# Reshaping a nanobody against RimM

Our target was the PRC barrel domain of ribosome maturation factor RimM from Ehrlichia ruminantium: ENEFYHSDLVGLQVILEDNNIFGTIKKIYNFGSCDIIEILLYNSKKSTMLPFSKDIFTHINTKERYVILKLPEIIG

Our starting binder was this nanobody: EVQLVESGGGLVQAGGSLRLSCAASGFDDDDLVDYWYRQAPGKQRVVVASIVNADRINYSNSVKGRFTISRDNAKNTVYLQMNSLKPEDTAVYYCARVDVGLFGVIKHWGQGTQVTVSS

Let's begin with the site, numbering each chain sequentially rather than by antibody convention. The binder's CDR2 met polar target loops around N20 and Y42. Its CDR3 covered a hydrophobic patch including target F22, L41 and L71, and paired with exposed backbone nearby.

Every structure and binding effect you'll meet was computed, and none was measured. A script chose the mutations, and each mutant was compared with the best design so far, the template.

## 1. D30→Y, S50→L and N53→Y

Binder D30 formed a salt bridge with target K46, while S50 hydrogen-bonded to target N20, and N53 to the backbone of target Y42 and N43. Carrying these mutations, the binder formed a weaker predicted interaction than the template did. No reliable pose emerged; perhaps the bulkier replacements suited those polar partners poorly.

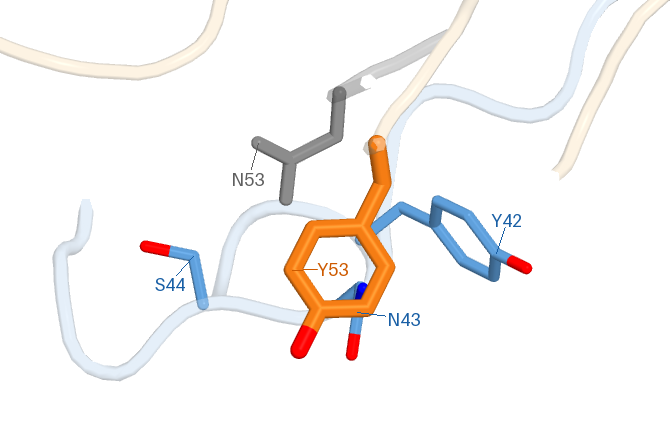
N53→Y overlaid on the template's pose near target Y42, N43 and S44, with the old side chain gray, the new orange and the target blue. Dashes in these pictures mark polar contacts in a single prediction; a bond that most other predictions lack is treated as absent in the text.

## 2. D31→Y, I57→T and I106→T

Of these three, only I106 had a steady partner, target I74. Predicted binding with the mutations improved, and this became our template. T106 touched target P72 as well as I74, Y31 and T57 made no steady contact, and CDR2 lost hydrogen bonds. Those contacts don't readily explain the gain.

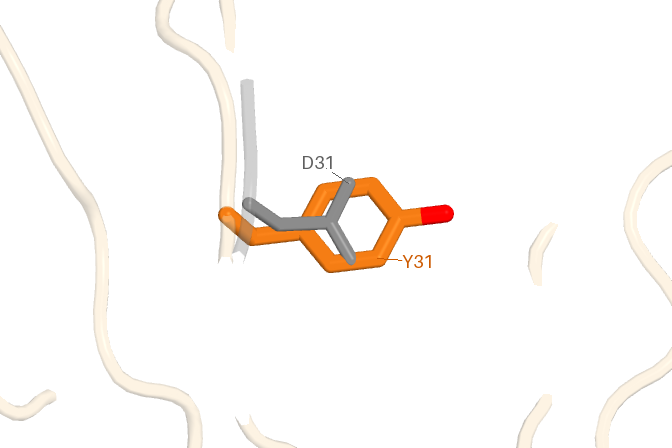
D31→Y, with no target residue close enough to draw.

## 3. V105→L

In CDR3, V105 rested against target F22, T48, L50 and L71. What was modeled here was leucine, and it appeared to enhance binding greatly, so it was carried forward.

L105 packed against target L50, L71 and I75, adding a backbone hydrogen bond with I75. Elsewhere, binder Y31 reached target Y42 and S44, and V33 reached target F22, although D30 and Y35 lost contacts. The longer side chain may have reseated the binder, bringing more of CDR1 into play.

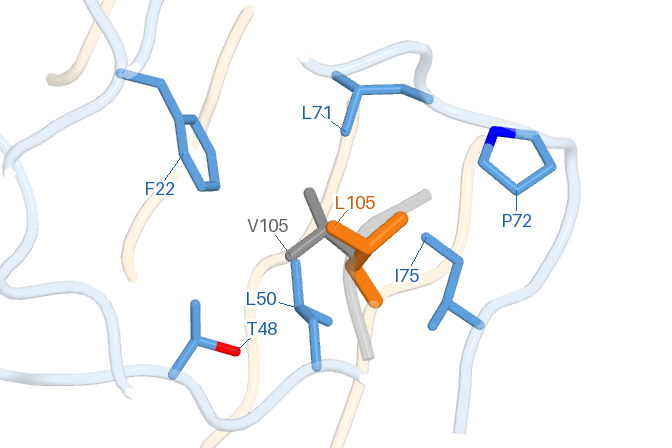
V105→L among target F22, L50, L71 and I75.

## 4. D55→N

In this template, CDR2's D55 lay against target Y42 and hydrogen-bonded to it. With D55→N installed, the nanobody was predicted to be a far inferior binder, and it had no dependable pose. Asparagine keeps the size but removes the charge, so the carboxylate probably mattered as a hydrogen-bond acceptor.

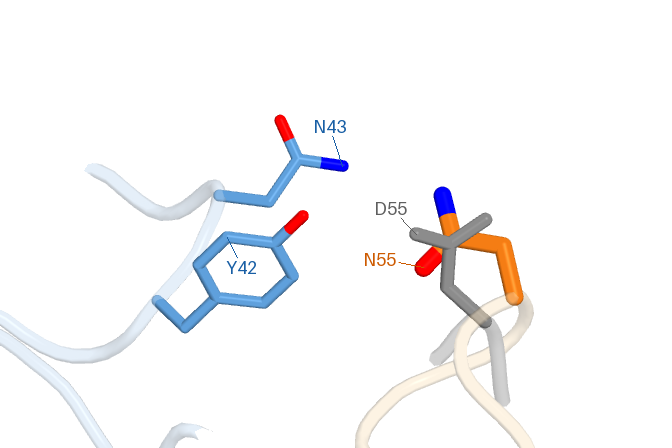
D55→N beside target Y42 and N43.

## 5. N53→E, R56→S and L105→W

N53 bonded to target N43's backbone, R56 contacted target N20, I21 and Y42, and L105 held target L50, L71 and I75. When evaluated, this mutant was predicted to bind far more weakly than the template.

The pose shifted: E53 had no steady partner, S56 bonded only to target N20, and W105 exchanged target I75 for L69 and P72. The large indole may have displaced the binder, but the CDR2 losses could matter equally.

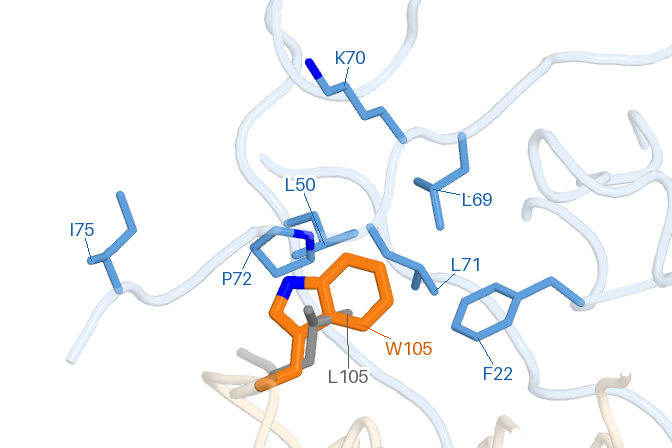
L105→W among target L50, L69, L71, P72 and I75.

## 6. N58→T

CDR2's N58 bonded to target D18's backbone and leaned on target N20. Binding-wise, the N58→T mutant was severely impaired in the prediction. T58 touched D18 without the hydrogen bond, and binder Y31 moved toward target I21 and F22. Threonine probably lacked the amide's reach.

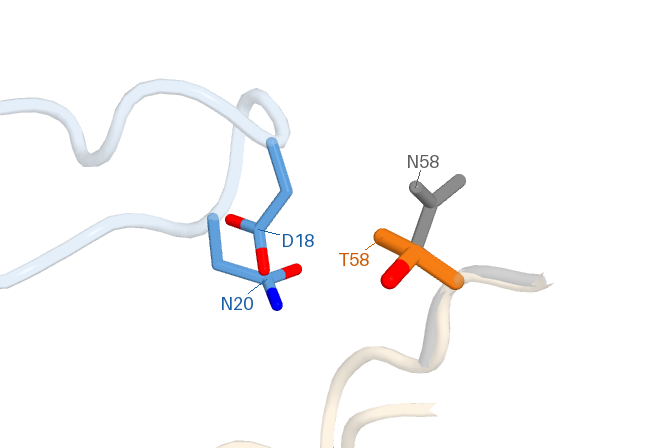
N58→T near target D18 and N20, with the template overlaid on the new pose.

## 7. S50→N, N58→F and G104→P

S50 and N58 both engaged target D18 and N20, while G104 skimmed the surface around target M49 and I75. Carrying these mutations, the binder formed a much weaker computed interaction than the template, with no trustworthy pose. Crowding at the polar loop or a proline-stiffened CDR3 could have been responsible.

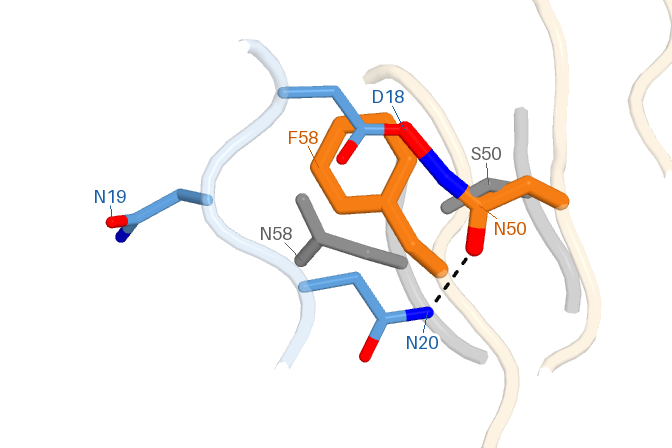
S50→N and N58→F beside target D18, N19 and N20.

## 8. Y31→L

CDR1's Y31 lay against target L41, Y42 and S44, hydrogen-bonding to Y42's backbone. Predicted binding with Y31→L worsened sharply, and the binder couldn't be placed reliably. Leucine has neither ring nor hydroxyl, which suggests that hydrophobicity alone wasn't enough here.

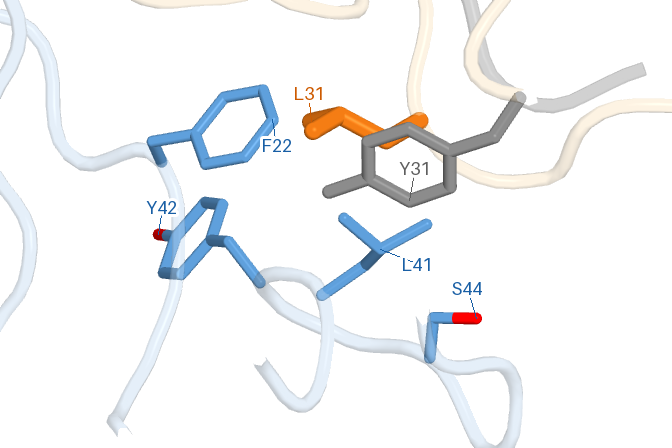
Y31→L near target F22, L41, Y42 and S44.

## 9. Y31→V, R56→Y and T57→Y

Y31 and R56 both pressed on target Y42, while T57 only brushed target N20. Modeled together, these mutations appeared to impair binding severely. The pose was uncertain, though losing the tyrosine at 31 might alone account for the result.

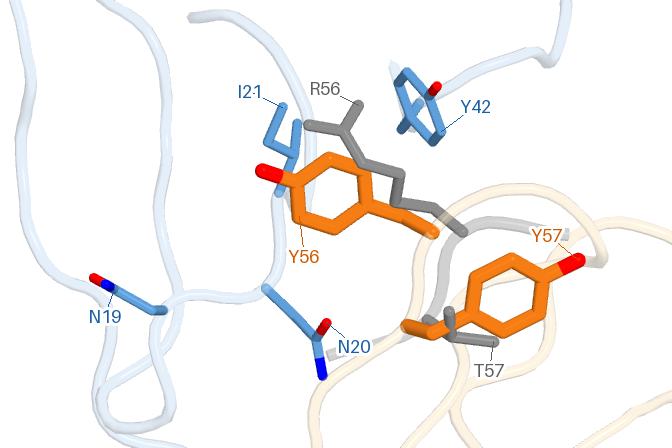
R56→Y and T57→Y near target N19, N20, I21 and Y42.

## 10. Y31→D

Here the original aspartate replaced the tyrosine touching target L41, Y42 and S44. With Y31→D installed, we had a far inferior predicted binder, without a settled pose. The template had apparently come to depend on contacts that a short, charged side chain couldn't supply.

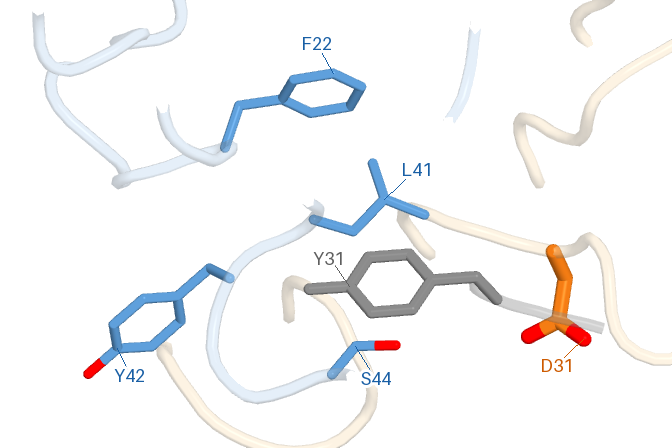
Y31→D near target F22, L41, Y42 and S44.

## 11. V33→I, A54→D and N58→T

V33 touched target F22, A54 had no steady partner, and N58 bonded to target D18's backbone. On evaluation, this mutant was expected to bind far more weakly than the template.

I33 kept target F22, and D54 and T58 bonded to target N43 and N20, respectively. However, binder Y31 and V52 lost their packing against target Y42. New hydrogen bonds were no guarantee of improvement, and N58→T, costly alone, was a likely contributor.

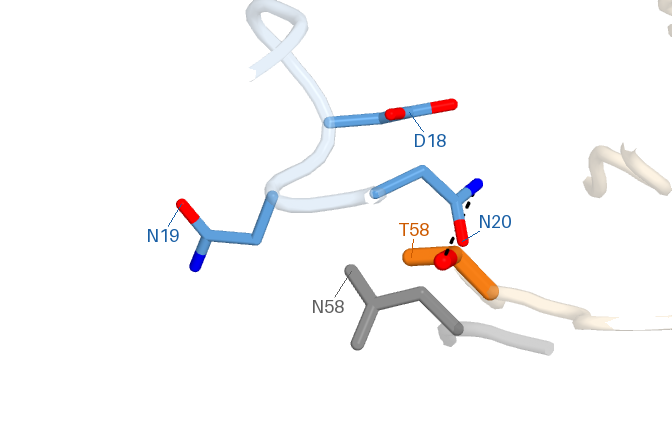
N58→T beside target D18, N19 and N20.

## 12. Y35→F, S50→M and F103→N

Y35 rested on target L71, S50 bonded to target D18 and N20, and F103 covered target M49. Binding-wise, this mutant was predicted to be badly impaired, and no clear pose formed. Losing serine's hydroxyl or phenylalanine's packing could explain it, but we can't separate the mutations.

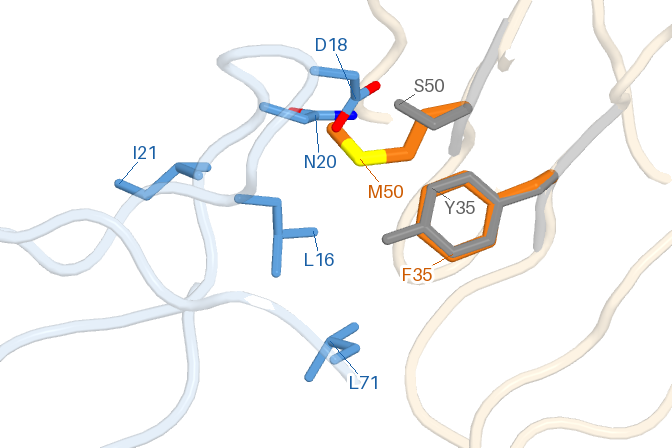
S50→M and Y35→F overlaid on the template's pose near target L16, D18, N20 and L71.

## 13. S50→T, I51→T and N58→E

S50 and N58 held target D18 and N20, while I51 merely grazed the latter. Carrying this trio, the binder formed a far weaker modeled interaction than the template. No convincing pose resulted; one possibility is that the new glutamate repelled target D18.

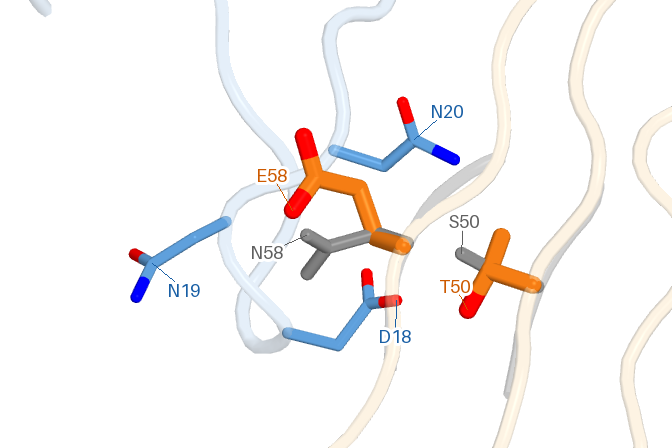
N58→E and S50→T overlaid on the template's pose near target D18, N19 and N20.

## 14. N53→D

N53 hydrogen-bonded to target N43's backbone. Computed binding with N53→D worsened greatly, leaving no reliable pose. If the amide had been donating to a backbone carbonyl, aspartate couldn't have replaced it.

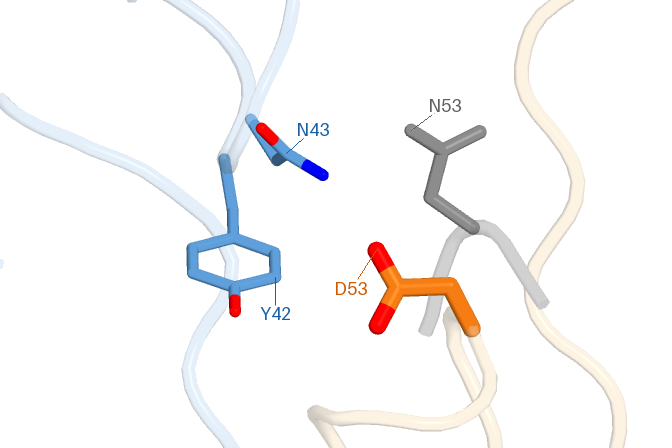
N53→D overlaid on the template's pose near target Y42 and N43.

## 15. V33→A, N58→T and F103→R

V33 touched target F22, N58 engaged target D18 and N20, and F103 lay on target M49. What was modeled here appeared to impair binding heavily. The pose was unresolved, but reduced hydrophobic packing may have compounded the cost of N58→T.

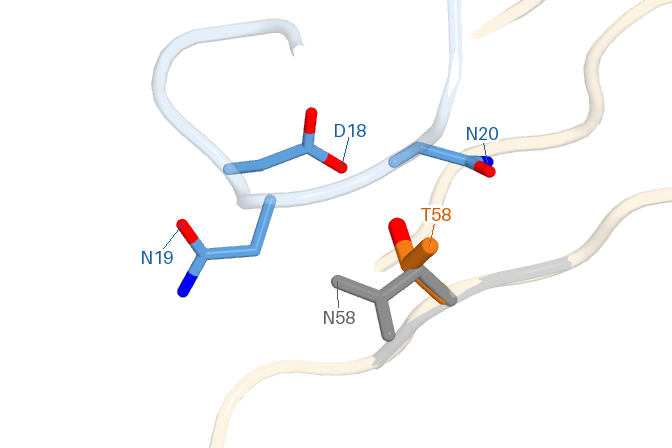
N58→T overlaid on the template's pose near target D18, N19 and N20.

## 16. D28→T, V33→I and A54→G

Neither D28 nor A54 had a steady partner, while V33 touched target F22. With these mutations installed, the nanobody was predicted to be a superior binder, and it became the template.

I33 reached target L16 as well as F22, while T28 and G54 made no steady contact. Isoleucine's extra carbon plausibly filled hydrophobic space. Still, it was never tried alone, and in mutant 11 it neither reached L16 nor prevented a loss.

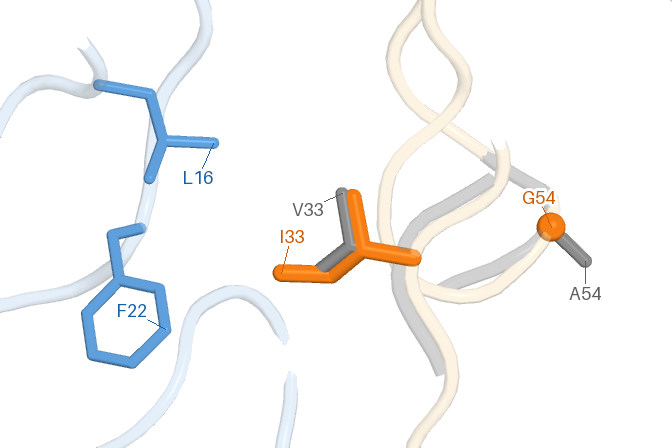
V33→I and A54→G, with target L16 and F22.

## 17. D30→Q, R56→S and K107→V

D30 paired with target K46, R56 contacted target N20, I21 and Y42, and K107 ran along target E73. Once evaluated, this mutant bound far more weakly than the template in the model, with no firm pose. Removing a salt bridge and shortening two long side chains may each have contributed.

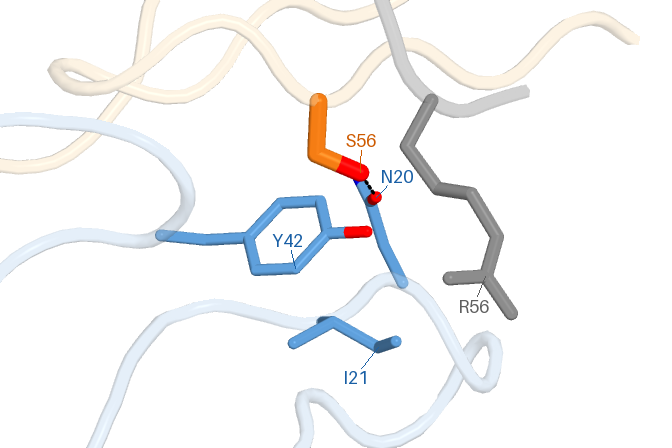
R56→S beside target N20, I21 and Y42.

## 18. Y35→Q, V52→A and R56→Q

Y35 touched target L71, while V52 and R56 both spanned target N20 and Y42. Binding-wise, the mutant was greatly impaired in the calculation.

Q35 only grazed target D18, A52 had no steady contact, and Q56 kept target I21 and Y42 but lost the bond to target N20. Binder Y31 and I33 also lost contacts, so the smaller side chains probably loosened this whole face.

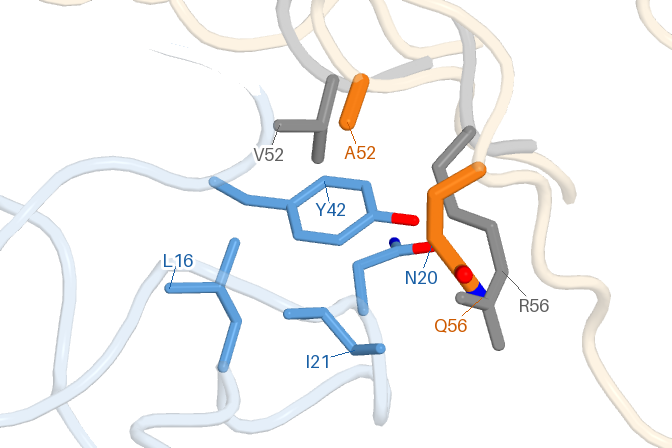
R56→Q and V52→A near target L16, N20, I21 and Y42.

## What this target wants

The best design was mutant 16, with a confidently modeled interface and far better predicted binding than the start. It carried D28→T, D31→Y, V33→I, A54→G, I57→T, V105→L and I106→T.

Here is its sequence: EVQLVESGGGLVQAGGSLRLSCAASGFTDDYLIDYWYRQAPGKQRVVVASIVNGDRTNYSNSVKGRFTISRDNAKNTVYLQMNSLKPEDTAVYYCARVDVGLFGLTKHWGQGTQVTVSS

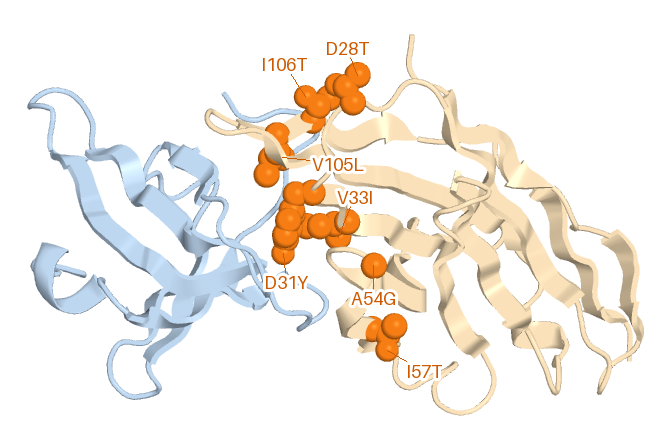
The final complex, with the target pale blue, the binder pale orange and the mutated side chains as orange spheres.

So what did the predictions favor? First, aliphatic side chains over the hydrophobic patch: clearly leucine at binder position 105, against target F22, L71 and I75, and more tentatively isoleucine at binder position 33. CDR3 also supplied packing through V98, V100 and F103, and backbone bonds to target M49, E73 and I75.

Second, they favored surrounding target Y42, with tyrosine at binder position 31 and aspartate at 55. Binder V52 and R56 joined in, though they were only changed in combinations.

Third, they favored compact, neutral polar residues facing target D18 and N20: asparagine at binder position 58 and probably serine at 50. Asparagine also beat aspartate at 53, although it wasn't among the final contacts.

By these predictions, you should avoid trading away the binder's Y31, neutralizing D55, making N53 acidic or shortening N58, and be wary of bulky replacements at 50, 58 and 105.